Biochemist: The target is the WH1 domain of human Sprouty-related, EVH1 domain-containing protein 2.

Target sequence: THPDDDSYIVRVKAVVMTRDDSSGGWFPQEGGGISRVGVCKVMHPEGNGRSGFLIHGERQKDKLVVLECYVRKDLVYTKANPTFHHWKVDNRKFGLTFQSPADARAFDRGVRKAIEDL

Starting minibinder: GKEEIAKQFKIKGEVKAFLKIIDKDKGKEYYLEQNEEKVNELRKYEEIKDVGVLLRLEYDGKTKFFFFDNVKGAKKRLEVLFKEVKKRRSQ

Modelled complex:
């Protein structure tokens, strides 16, 4: 999925992180690098005329989509530290390392806004 | 397995490893440089219940960050890393 630039309510640079439950660790996604990650307004997947929100990430170096997560009301968001946040949806775990605390706060606000507007 | 994890790092030269361990209950932080000889000393931090661990690796001109919610997991990962680096240097 490749949302238009105009559909983003927030967009920041971050490294996508992968969860390893066996070690309790979060690791940079294989392939690595900086991605443009954001929250964008989209049509609901079921096509019922309602809007939804997608957390979407595109790796800068090759434009590969490396993160896709529809926002749901039961999303559990954790601010693990000022530059690393992670969340859970449908037993799927997602994480981001931000370039600055300001970027992390902006992303957090965007996700929170999306949940409120569902 | 373990071999795949070391392969993911693709480390050719020396590795520098730094840990920031945060005891959230006490609000106390520990900053530790790590190597093969010091990694066992991390055992004394394993008892921290509400902990955050930031691992910073520097190698081959790159910097990578890793996060753990427990010291034991971070310690184990470093043991695997140092063993693999040692193995490659002895080739």
């Amino acid at each position: 999925t490749h949302p238009d630039d105009d559909s983003y309510i927030v967009r920041v640079k971050a490294v996508v992180m992968t969860r390893d439950d066996s070690s309790g660790g979060w690791f940079p996604q294989e392939g690595g690098g900086i991605s443009r990650v954001g929250v964008c307004k989209v049509m609901h997947p079921e096509g019922n005329g309602r809007s939804g929100f997608l957390i979407h990430g595109e790796r800068q170096k090759d434009k590969l989509v490396v993160l896709e997560c529809y926002v749901r009301k039961d999303l559990v968001y954790t601010k693990a530290n000022p530059t690393f946040h992670h969340w859970k949806v449908d037993n799927r775990k997602f994480g981001l390392t931000f370039q600055s605390p300001a970027d992390a706060r902006a992303f957090d606000r965007g996700v929170r806004k999306a949940i409120e507007d569902l | 397995g373990k071999e795949e994890i070391a392969k993911q790092f693709k480390i050719k030269g020396e590795v520098k490893a730094f840990l920031k361990i945060i005891d959230k209950d006490k609000g106390k932080e520990y900053y530790l440089e790590q190597n093969e000889e010091k990694v066992n000393e991390l055992r004394k931090y394993e008892e921290i219940k509400d902990v955050g661990v930031l691992l910073r690796l520097e190698y081959d001109g790159k910097t990578k960050f890793f996060f753990f919610d427990n010291v034991k997991g971070a310690k184990k990962r470093l043991e695997v890393l140092f063993k693999e680096v040692k193995k490659r240097r002895s080739q």

All structures and binding effects here are computed predictions, not measurements.

The binder's Lys2, in helix 1, has no steady target contact. Does Lys2Leu retain, exceed or fall short of the starting design's predicted binding?

Structural biologist: It falls far short, and the mutant cannot be placed reliably on the target. The contacts don't explain why.

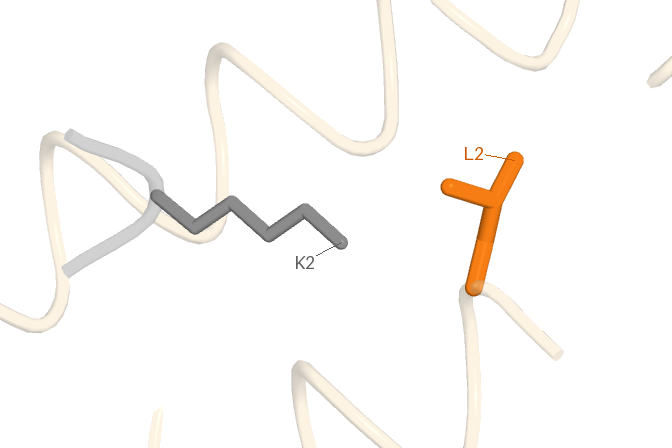
Lys2Leu, with the old binder overlaid on the new pose; close-ups show old side chains gray, new ones orange and any target residues blue. Dashes in these pictures mark polar contacts in a single prediction; the discussion ignores those that don't recur across predictions.

Biochemist: The binder's Leu54, in strand 3, also lacks a steady contact. Does predicted binding rise after Leu54Glu?

Structural biologist: Yes, it rises, making this the running best. Glu54 only grazes the target's Asn81, but a polar group may suit that amide.

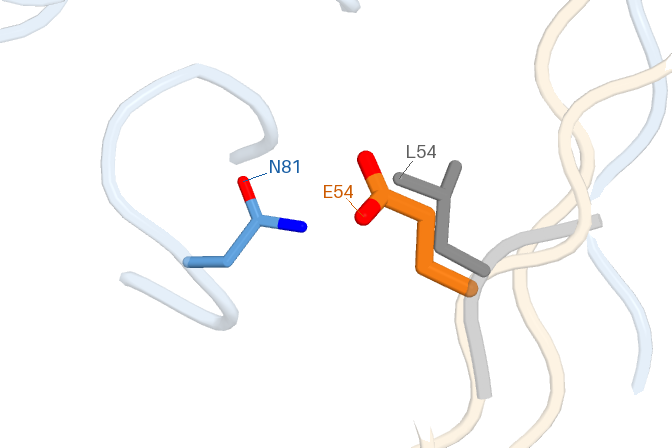
Leu54Glu beside target Asn81.

Biochemist: The binder's loop residue Asp69 forms a salt bridge with target Arg19, and meets Gly24 through packing and a backbone hydrogen bond. What's Asp69Asn likely to do to binding?

Structural biologist: Likely diminish it greatly. No dependable pose emerges. Asparagine is similar in size but neutral, so the charge probably matters.

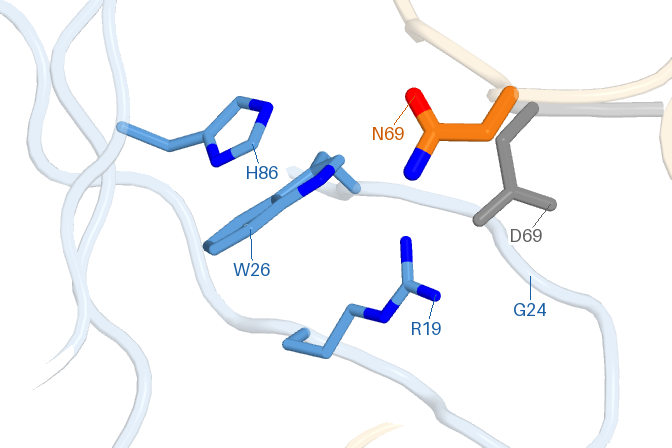
Asp69Asn with target Arg19, Gly24, Trp26 and His86.

Biochemist: In binder strand 4, Phe67 touches target Met17, Phe84 and Thr97, and its backbone hydrogen-bonds to Trp26's. Does Phe67Tyr weaken binding?

Structural biologist: No, predicted binding looks unaffected. Tyr67 keeps those contacts and also leans on Trp26. Binder Lys2, Ile5 and Glu54 gain interactions with target Asp20, Glu30 and Asn81, respectively, without net benefit, so Phe67 stays.

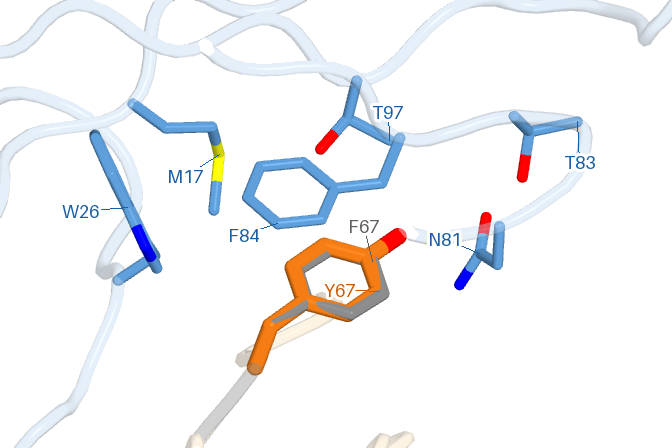
Phe67Tyr with target Met17, Trp26, Phe84 and Thr97.

Biochemist: At that same site, does Phe67Val retain, exceed or fall short of the running best's binding?

Structural biologist: It's predicted to retain it, and isn't adopted. Val67 keeps the backbone bond and target Phe84, losing Met17 and Thr97. New contacts may compensate: binder Ile22 and Glu54 with target Asn81, and binder Lys24 with target Ala80.

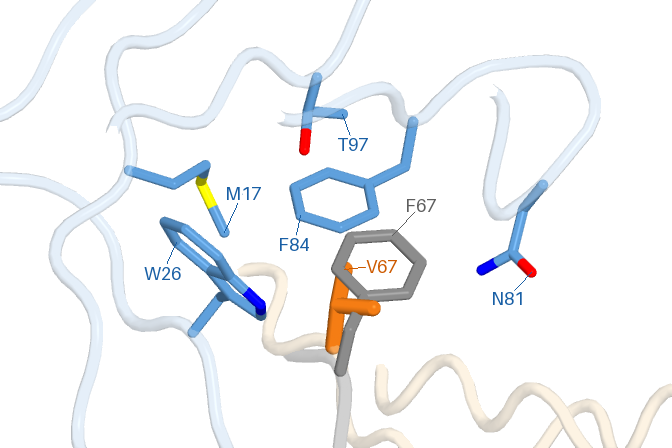
Phe67Val with target Met17, Trp26, Phe84 and Thr97.

Biochemist: Arg77, in binder helix 3, rests against target Phe27. Does binding rise after Arg77Phe?

Structural biologist: Yes, modelled binding rises, and the swap is kept. Phe77 meets the same ring, plausibly a better partner for an aromatic than for a flexible, charged side chain. Binder Gln8 also reaches target Glu30.

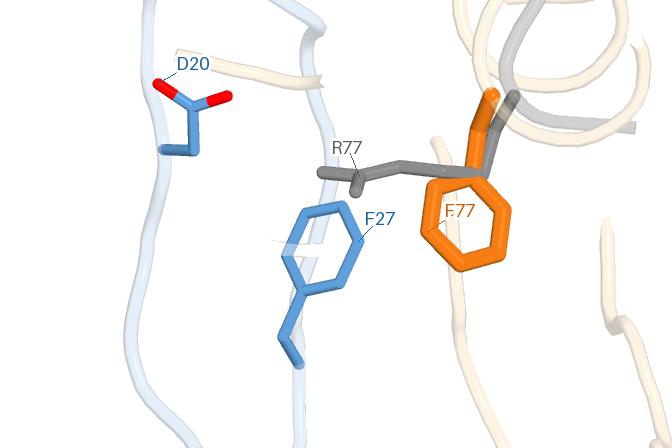
Arg77Phe with target Asp20 and Phe27.

Biochemist: Binder Glu54 just brushes target Asn81. What's Glu54Tyr likely to do to binding?

Structural biologist: Likely diminish it, although Tyr54 lies against Asn81. With both leucine and tyrosine trailing glutamate, the site may prefer a carboxylate to hydrophobic bulk.

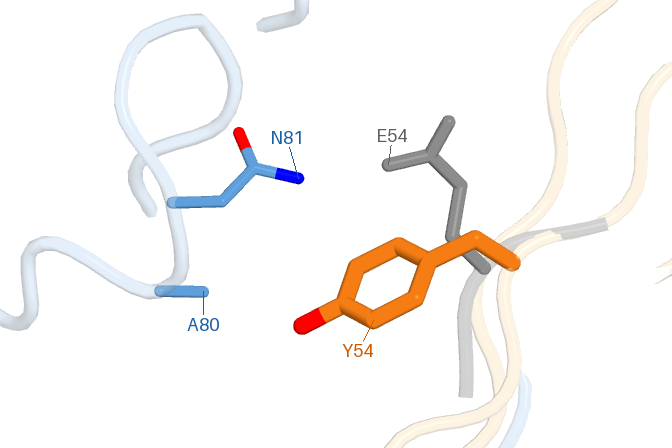
Glu54Tyr with target Ala80 and Asn81.

Biochemist: Phe66, in binder strand 4, contacts target Phe27 and Pro28. Does Phe66Ala weaken binding?

Structural biologist: No, it strengthens predicted binding and joins the running best. Ala66 keeps only Phe27, but binder Phe9 now touches that ring too, and binder Gln8 hydrogen-bonds to target Glu30. Removing bulk may let helix 1 settle closer.

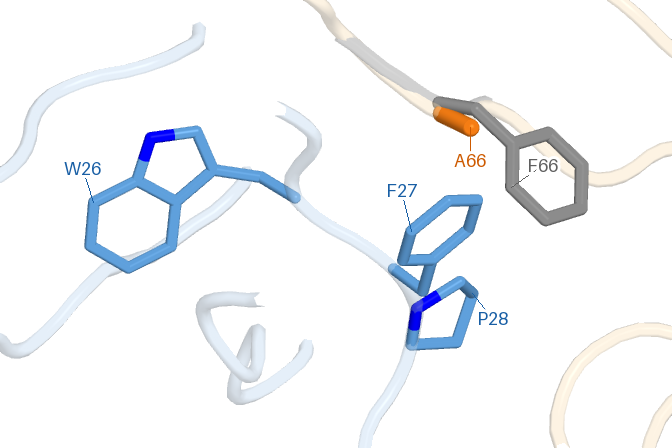
Phe66Ala with target Trp26, Phe27 and Pro28.

Biochemist: Binder Lys2 now skims target Ser23. Does Lys2Leu retain, exceed or fall short of this running best's binding?

Structural biologist: It retains it, by prediction, and Lys2 stays. Leu2 sits against target Ser23 and Phe27, while binder Phe67 loses target Thr97. The swap's earlier cost apparently depends on the surrounding design.

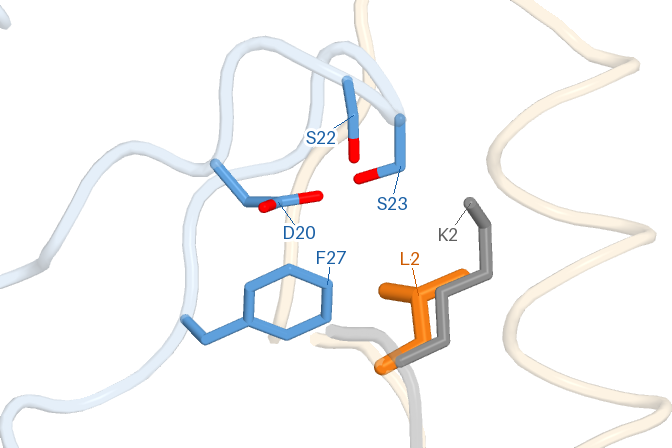
Lys2Leu with target Asp20, Ser22, Ser23 and Phe27.

Biochemist: Binder Phe67 still has target Met17, Phe84, Thr97 and the Trp26 backbone as partners. Does binding rise after Phe67Tyr here?

Structural biologist: No, computed binding stays flat. Tyr67 makes the same contacts, suggesting its hydroxyl adds little.

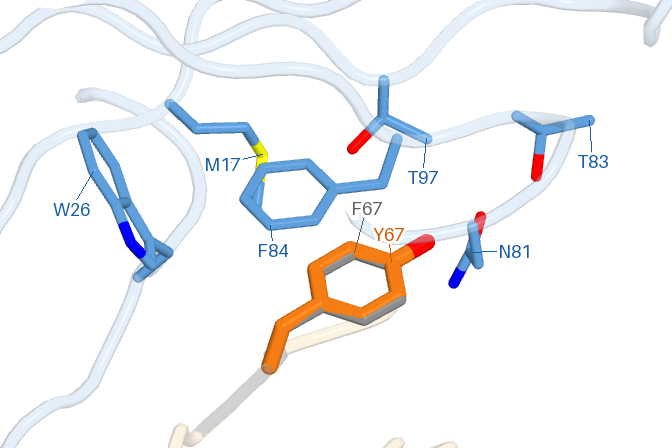
Phe67Tyr with target Met17, Trp26, Phe84 and Thr97.

Biochemist: Gly52, in binder strand 3, makes no consistent target contact. What's Gly52Leu likely to do to binding?

Structural biologist: Likely enhance it slightly, so it's carried forward. Leu52 nestles against target Ala80 and Asn81, and binder Glu54 hydrogen-bonds to that asparagine, though binder Phe67 loses target Thr97. The added packing may narrowly outweigh the loss.

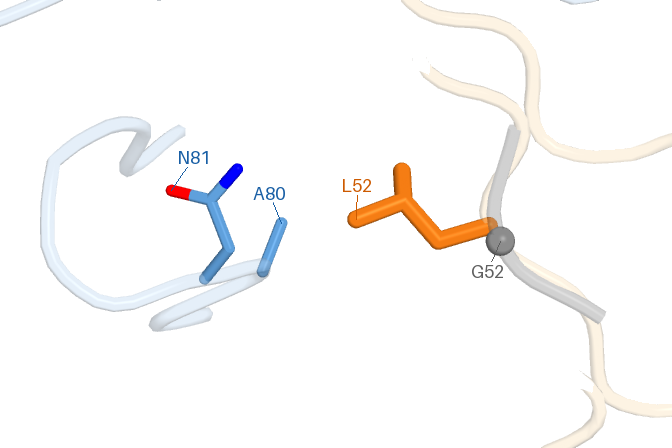
Gly52Leu with target Ala80 and Asn81.

Biochemist: Binder Asp69 pairs with target Arg19 and holds Gly24. Does Asp69Glu weaken binding?

Structural biologist: Yes, it's predicted to. The salt bridge and backbone bond survive, but packing against Gly24 goes, as does binder Asn70's hydrogen bond to the target's Ser23 backbone. Alongside the asparagine mutant, this suggests that both length and charge matter.

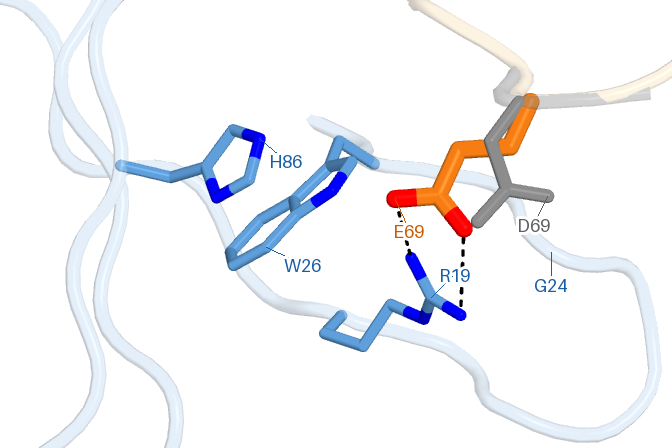
Asp69Glu with target Arg19, Gly24, Trp26 and His86.

Biochemist: Binder Phe67 now touches target Met17 and Phe84, besides bonding to Trp26. Does Phe67Gly retain, exceed or fall short of the running best's binding?

Structural biologist: Its predicted binding falls far short. Only the backbone bond remains there, and binder Leu52 loses target Ala80. Since valine is tolerated in an earlier background, the need is probably for hydrophobic packing, not strictly a ring.

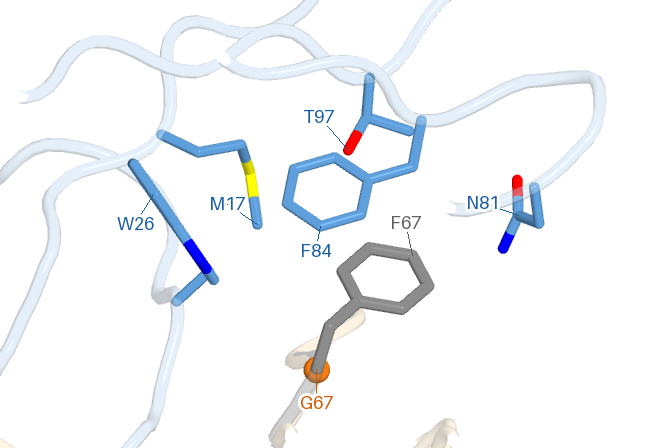
Phe67Gly with target Met17, Trp26 and Phe84.

Biochemist: From those same Phe67 contacts, with Leu52 present, does binding rise after Phe67Tyr?

Structural biologist: No, it's expected to stay flat, so phenylalanine remains. Tyr67 preserves the local contacts, which seems sufficient even though binder Gln8 and Glu54 lose their hydrogen bonds to the target.

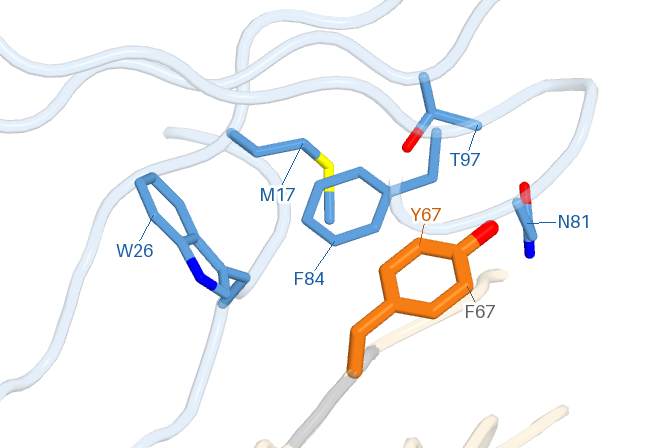
Phe67Tyr with target Met17, Trp26 and Phe84.

Biochemist: Phe68, in binder strand 4, lies against target Gly25 and Phe27. What's Phe68His likely to do to binding?

Structural biologist: Likely nothing, and it isn't kept. His68 holds both contacts and adds target Ser23 and Gly24, so another flat ring can apparently serve.

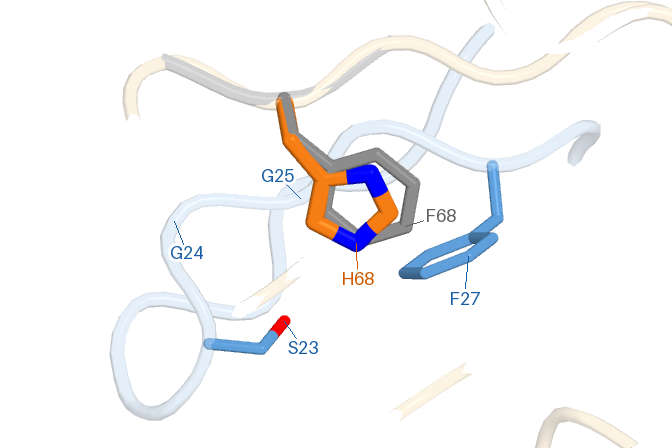
Phe68His with target Ser23, Gly24, Gly25 and Phe27.

Biochemist: Which design is best overall?

Structural biologist: The Gly52Leu/Leu54Glu/Phe66Ala/Arg77Phe mutant, with a confidently modelled interface and far better predicted binding than the start.

Its sequence: GKEEIAKQFKIKGEVKAFLKIIDKDKGKEYYLEQNEEKVNELRKYEEIKDVLVELRLEYDGKTKFAFFDNVKGAKKFLEVLFKEVKKRRSQ

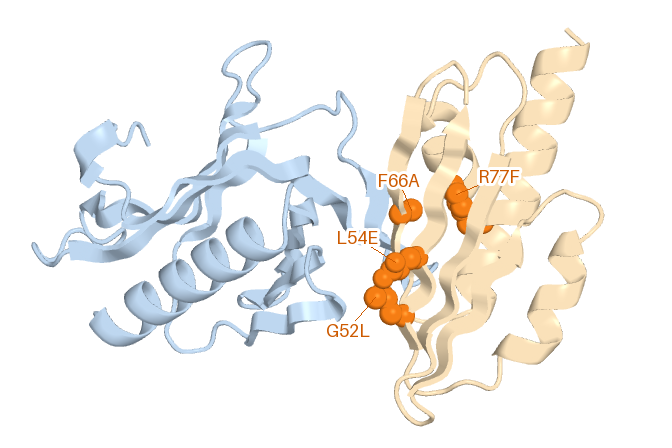
The final complex, target pale blue and binder pale orange, with side chains that differ from the start as orange spheres.

Biochemist: What does this target want from a binder?

Structural biologist: The predictions favor backbone pairing from binder positions 67 and 69 to target Trp26 and Gly24. Position 67 needs a side chain that reaches target Phe84, whether phenylalanine, tyrosine or valine, and 69 needs aspartate facing target Arg19.

Around target Phe27, they favor a binder with phenylalanine at 77 and a small residue at 66, apparently leaving room for helix 1, while either phenylalanine or histidine serves at 68. Near target Asn81, they prefer glutamate at 54 and, slightly, leucine at 52.

They argue against glycine at 67, neutralizing or lengthening Asp69, and tyrosine at 54. Leucine at 2 is neutral at best.